A protease site poses a mixed chemical problem: a binder has to pair with exposed backbone, fill a nonpolar pocket and accommodate the charges around it. The target here was the ATP-dependent Clp protease proteolytic subunit from Eubacteriales.

Target sequence: MRYNLKGTICADEDAPIYRWFGLAAVSPSDIRQALADNPAGEEFVLEINSGGGSVYAGFEMYSLLRGAAVPTRAEVQSLAGSAASVVLAGADVAAASPVGQVMIHLPSTWTEGNQIVHRESVQMLEAVTGSIIAAYETKVKGKTSRDALRRMMDRETFLTAQEALDAGLLDEIIGAGAGTPVNPMNVFNAVGGAPDIEKLRAAYREAHADGGTPPAPEEMDKPVSNWNTARARAIALAEAEMDLTELL

The starting design, a 63-residue minibinder, met this surface with two helices and a C-terminal loop.

Starting sequence: MTLKEAIANFIDAVDDYQQARASGRLSRRELWRKHHKVSETFSRALFVRAREQGDLGFQPVEI

Predicted structure:
């Protein structure tokens, strides 16, 4: 079976929100379901077209691939960036189209509080970085040292398919006919084009239909070409999204 | 920052990313950075919401 990991890697509860905004998103439950639907004894193929997202969602996907009862293959069609590169490292075979790229960098978070809270957050980020490097080290099998991997992460390194192969992050580069390259400009959103304002408006009305919902703003019919219009839309959706998140 | 401001930043990041993607003029790194801003601002909104709800243990991690 072939499954397309396209767009943002996120937690299960966040995927519907990304999709409501017209953004492609994949969660660990999507991968779990795809593995469950995979025919017995058949290789599971993950097509990667993602710039990353949540670290812990990426870690869960990594673990799902490592623990799969079938052989696993990951194929980078355009980009395996950030959390998606960790998922790539979890497959038994990591491959890329000749135009595919792999990107690695450091994790980040938000922290507020005194110096103790900030130190704890730095320690957490260092532990997370250690786990990411451990995944890469297991994949590269000595072709790239831990220190070199860390330096690449520090610099936010985009590797060509050949550079990723030489580093050990890939096992092969796909020849002609093995996988059709995806347009690199589409790696971040599988849905065509910018968010359709009418689709956003319809989704807003549908989400609020049973709560005495205010009508969708008339401004949501207009093309998103004005910063003030985008900001007005953001304020309206902020009020609506707070009600939605409380129901969850 | 307020939750309204955090959500506004997320929607602005979505709009900026979609316009840049539709233009076709950005490098892969530049487009990746705009897409990364989308998830970064979303996770910040979740962080702000958790703080307003008193959940001091919630801390999203992006890569």

Nothing was measured, and every structure and binding effect described here was a computational prediction. Each variant was made from, and compared with, the parent sequence, meaning the best design up to that point.

## Variant 1: Arg28→Gln

Arg28, in the binder's second helix, hydrogen-bonded to target Gln101 and the backbone of Ser78 and Val99. Its substitution by glutamine was computed to be about neutral. Gln28 lost those bonds and rested against target Leu79, while binder Asp15 reached target Trp227. The arginine's network appeared dispensable, or its loss was offset.

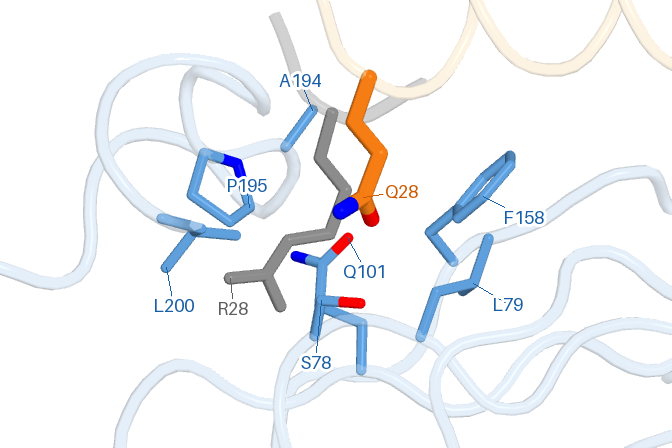
Arg28→Gln, with the old side chain in gray, the new one in orange, and target residues including Ser78, Leu79 and Gln101 in blue. The close-ups each come from a single predicted structure, whose polar contacts are dashed; only those that persist from model to model count as bonds in the text.

## Variant 2: Arg49→Tyr

In the second helix, Arg49 only grazed target Thr245. Tyrosine here was computed to be strongly unfavorable. It packed against target Leu237 and Leu244 and hydrogen-bonded to Asp243, but the binder shifted, and its first helix lost contacts with target Phe21 and Leu23. The local gain probably cost a better overall fit.

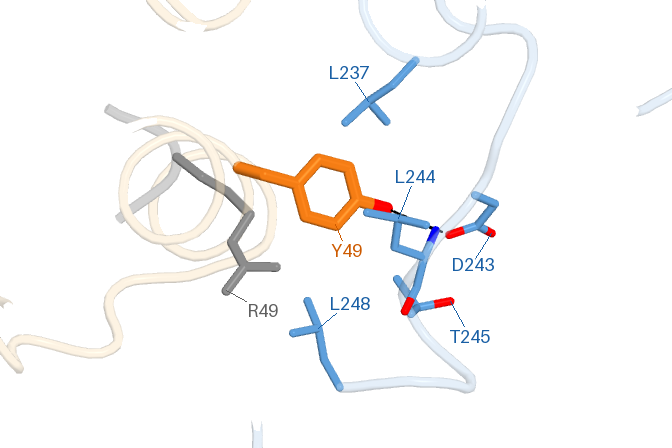
Arg49→Tyr beside target Leu237, Asp243, Leu244 and Thr245.

## Variant 3: Ile7→Trp + Gln59→Met

Ile7, in the first helix, had no steady partner. Gln59, in the binder's loop, lay against target Thr109 and Met124 and hydrogen-bonded to Thr111, Ser121 and the Trp110 backbone. Together the substitutions were computed to be highly unfavorable. In a shifted pose, Trp7 found target Phe21, Ala234, Leu237 and Ala238, whereas Met59 kept none of the hydrogen bonds. This variant alone could not separate their effects.

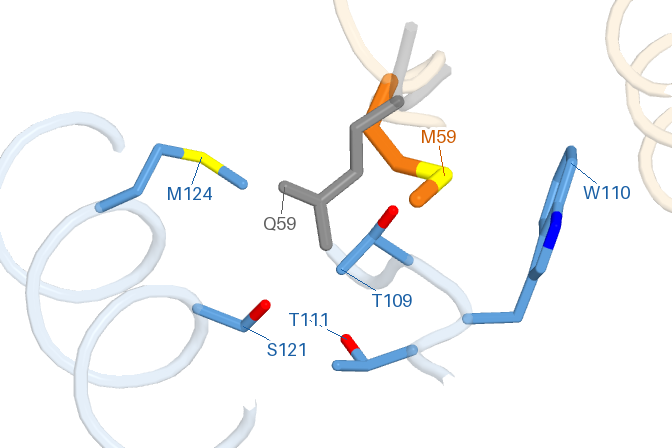
Gln59→Met near target Trp110, Thr111 and Ser121.

## Variant 4: Arg21→Lys

Arg21 of the first helix leaned on target Asn189. With lysine in its place, predicted binding was essentially unchanged. Lys21 made no lasting contact, and binder Asp15 gained a salt bridge to target Arg231. The Asn189 contact seemed to contribute little.

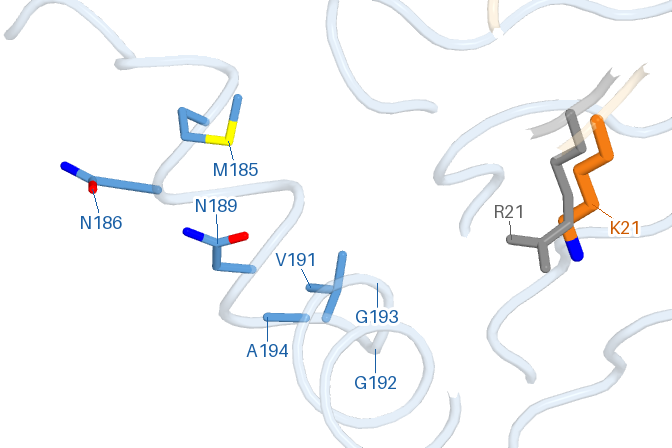
Arg21→Lys with target Met185, Asn186 and Asn189.

## Variant 5: Glu40→Ile + Gln59→Ser

Both original residues engaged target Trp110, Glu40 by packing from the second helix and Gln59 within its hydrogen-bond network. The computed effect was strongly unfavorable. The binder moved, Ile40 lost contact, and Ser59 bonded only through its backbone, to target Thr109 and Trp110. Serine was plausibly too short to replace glutamine, although either substitution could have contributed.

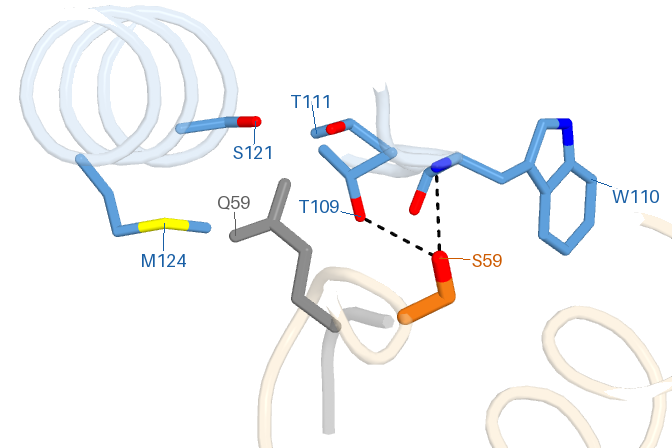
Gln59→Ser among target Thr109, Trp110, Thr111 and Ser121.

## Variant 6: Phe10→Asp + Glu62→Thr

Phe10, in the first helix, packed against target Phe21, and loop residue Glu62 paired its backbone with that of target Ser108. This combination was computed to be very unfavorable. No reliable bound arrangement emerged, so contacts could not explain the result. Placing a charge against an aromatic ring was one possible cause.

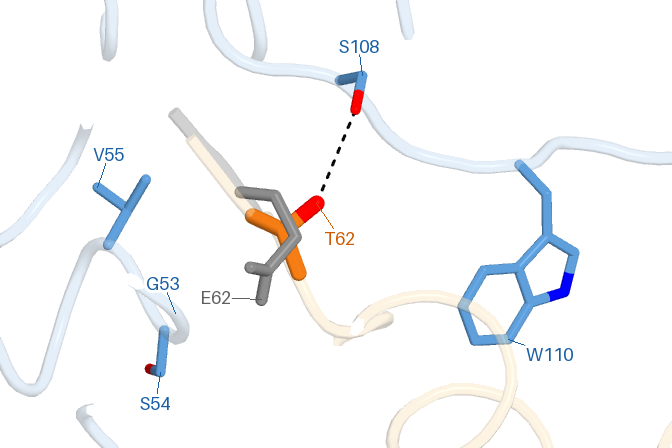
Glu62→Thr near target Ser54, Ser108 and Trp110.

## Variant 7: Ile11→Arg

From the first helix, Ile11 touched target Phe21, Ala234 and Leu237. Arginine was computed to be roughly neutral. It kept only the Phe21 contact, and binder Arg51 lost its salt bridge to target Glu112. The position seemed tolerant, perhaps because arginine's methylene groups supplied some nonpolar surface.

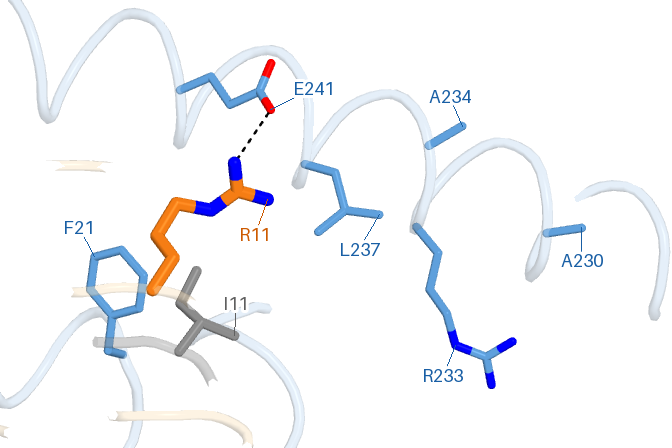
Ile11→Arg beside target Phe21, Ala234 and Leu237.

## Variant 8: Ile63→Val

The binder's terminal Ile63 occupied a pocket lined by target Val55, Ser82, Ala83, His105, Pro107 and Ile132, with a backbone bond to Gly53. Shortening it to valine made little computed difference. Val63 retained these contacts and added a backbone bond to target Ala83, which may have compensated for the smaller side chain.

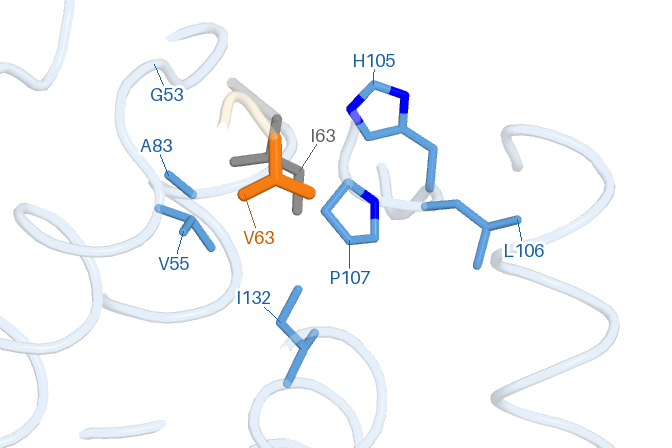
Ile63→Val among target Val55, Ala83, His105 and Ile132.

## Variant 9: Phe10→Val

Valine replaced the binder ring that lay against target Phe21. The substitution was computed to be unfavorable. Val10 still touched Phe21, but binder Val14 parted from target Leu23. A small branched side chain probably seated the first helix less well than the broad ring had.

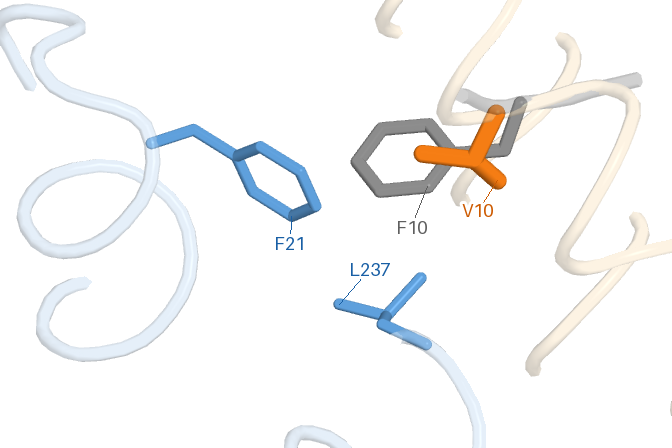
Phe10→Val with target Phe21 and Leu237.

## Variant 10: Gln59→Met

Binder Gln59, the hydrogen-bond partner of target Trp110, Thr111 and Ser121, was now changed alone. Methionine was computed to be strongly unfavorable. It merely brushed target Thr109, Trp110 and Thr111. Because the two side chains are similar in size, the loss pointed to the missing amide, and it could have sufficed to explain variant 3.

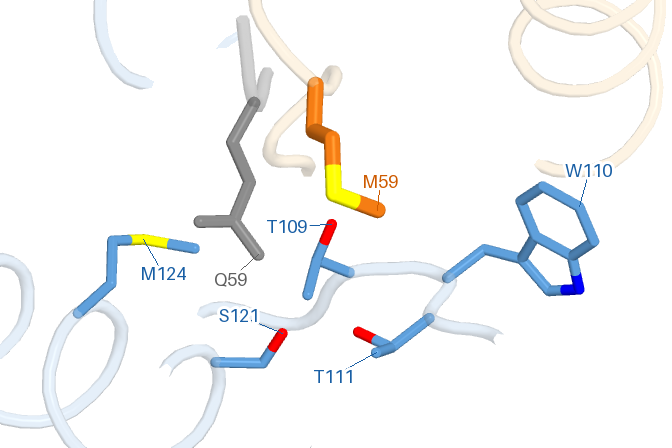
Gln59→Met beside target Thr109, Trp110, Thr111 and Ser121.

## Variant 11: Ile63→Met

In the pocket around target Val55, His105 and Ile132, the binder's branched Ile63 gave way to methionine. This was computed to be favorable, and the variant became the parent sequence. Met63 preserved the earlier contacts, reached target Val86 and hydrogen-bonded through its backbone to Ser82. Its longer, flexible chain likely fitted the pocket more closely.

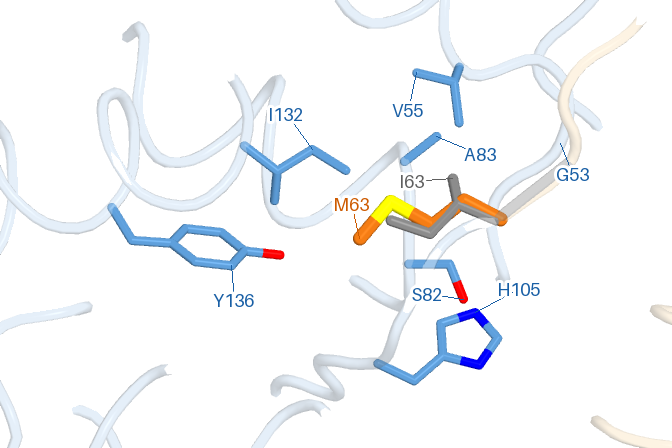
Ile63→Met among target Val55, Ser82, His105 and Ile132.

## Variant 12: Gln59→Ser + Met63→Trp

In the new parent sequence, Gln59 bonded to target Trp110, Thr111 and Ser121, while Met63 filled the pocket. Replacing both was computed to be highly unfavorable. Ser59 had no steady partner, and Trp63 touched only target Ser82, Ala83 and His105, without the former backbone bonds. The indole may have been too bulky, but losing glutamine was an equally plausible cause.

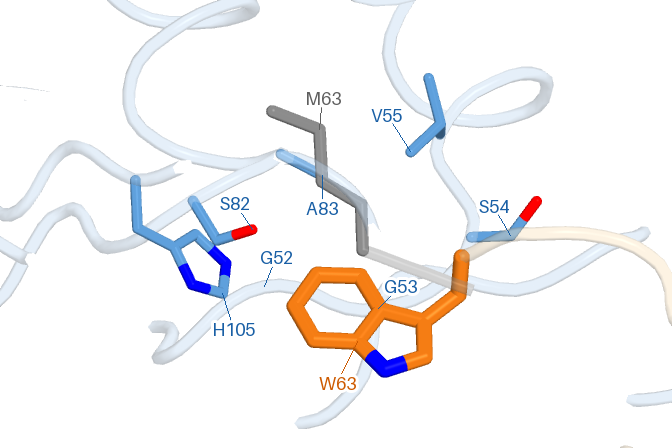
Met63→Trp, with the old binder laid onto the new pose, near target Gly53, Ser82, Ala83 and His105.

## Variant 13: Leu3→Pro

Leu3, at the start of the first helix, contacted target Thr245. The computed effect of proline was about neutral. Pro3 gave up that contact, which was presumably minor, and a helix generally tolerates proline best in its first turn.

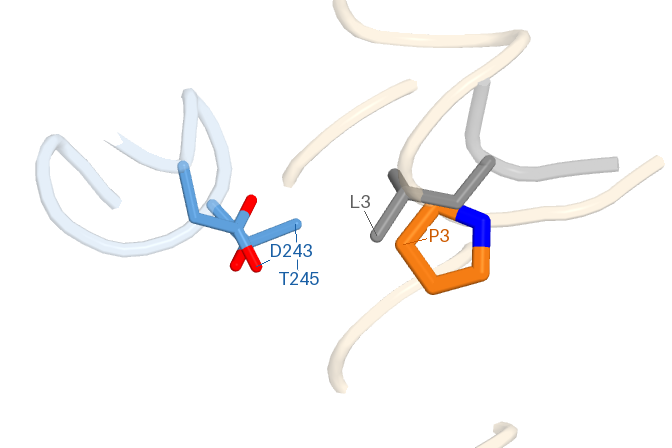
Leu3→Pro near target Asp243 and Thr245.

## Variant 14: Ser39→Tyr + Gln59→Leu

Ser39, in the second helix, skimmed target Thr8, Tyr18 and Gly53, while binder Gln59 held its polar network. The pair was computed to be very unfavorable. Tyr39 packed against target Thr8, Tyr18, Leu23 and Trp227, but the binder shifted and its Phe10 left target Phe21. Leu59 made only faint contact. The absent amide was a likely cause, though tyrosine's bulk may have added to it.

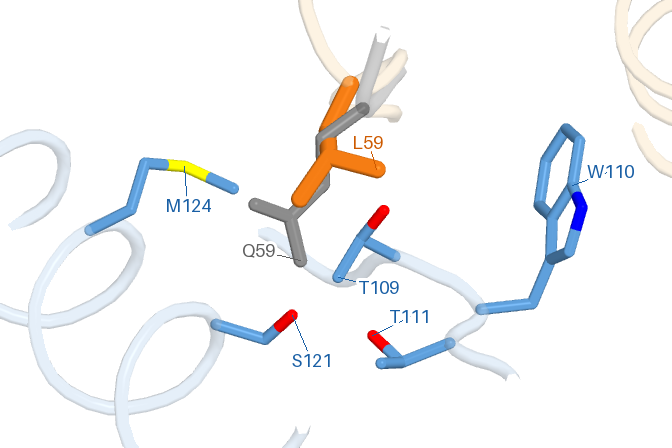
Gln59→Leu with target Thr109, Ser121 and Met124.

## Variant 15: Glu62→Tyr

Loop residue Glu62 engaged target Ser108 through backbone pairing alone. Tyrosine was computed to be favorable and joined Met63 in the parent sequence. It kept the pairing and packed against target Ser108 and Thr109, which probably accounted for the gain. Other contacts also changed: binder Gln18 reached target Leu23, for example, while binder Met63 lost target Val86.

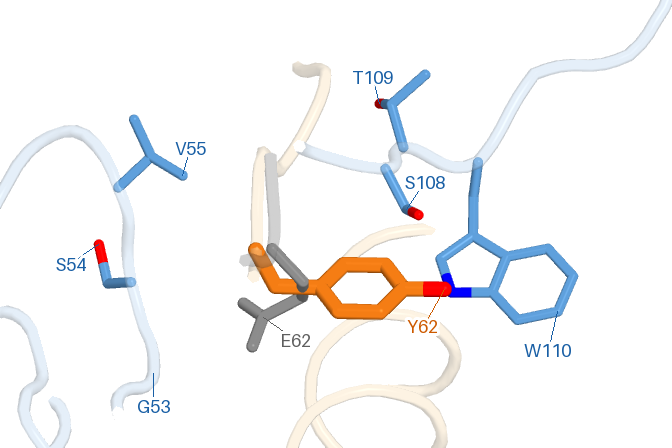
Glu62→Tyr beside target Ser108, Thr109 and Trp110.

## Variant 16: Ser39→Val + Leu46→Lys

Both second-helix residues made only glancing contact, Ser39 with target Thr8, Tyr18 and Gly53, and Leu46 with target Asp14. The combined substitutions were computed to be favorable, and both were carried forward. Val39 rested on target Gly53, and Lys46 formed salt bridges with target Glu13 and Asp14. Charge pairing and closer packing could each have helped, but neither substitution was tested alone.

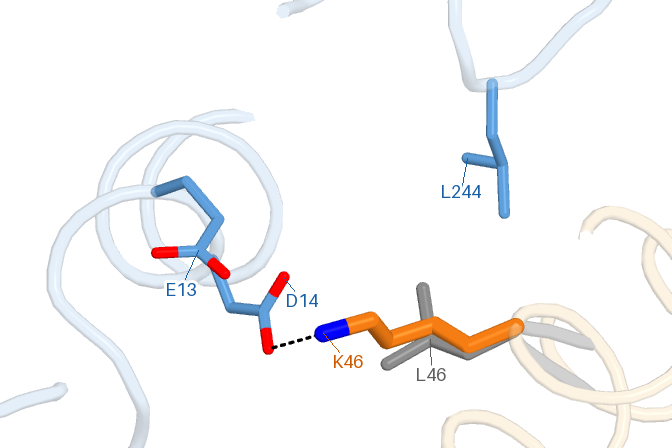
Leu46→Lys near target Glu13, Asp14 and Leu244.

## What the predictions favored

Variant 16 was the best design overall. It carried Ser39→Val + Leu46→Lys + Glu62→Tyr + Ile63→Met and was computed to be far more favorable than the start.

Final sequence: MTLKEAIANFIDAVDDYQQARASGRLSRRELWRKHHKVVETFSRAKFVRAREQGDLGFQPVYM

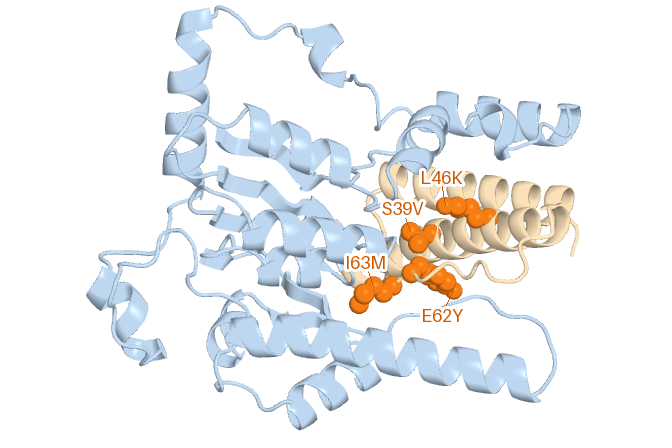
The final complex, with the target in pale blue, the binder in pale orange and the side chains that differ from the start as orange spheres.

In the binder's loop, the predictions favored backbone pairing with target Gly53, Val55 and Ser108, supported by glutamine at position 59, whose amide bonded to target Ser121 and the Trp110 backbone. Every variant lacking that glutamine was computed to be strongly unfavorable. Position 62 did better with tyrosine than with glutamate, and position 63 suited an aliphatic chain, with flexible methionine the best of those tried.

On the binder's helices, the preferred pattern was an aromatic ring at position 10 against target Phe21 and, as a pair, a small nonpolar residue at 39 and a cation at 46 facing target Glu13 and Asp14. Binder Trp32, Phe42 and Phe47 packed against the target in both the starting and final models but were never varied, while positions 3, 11, 21 and 28 tolerated the substitutions tried. The predictions argued against removing the amide at 59 or the ring at 10. They also counseled caution with bulky aromatics that accompanied a shifted binder, clearly at 49 and less certainly at 7 and 39.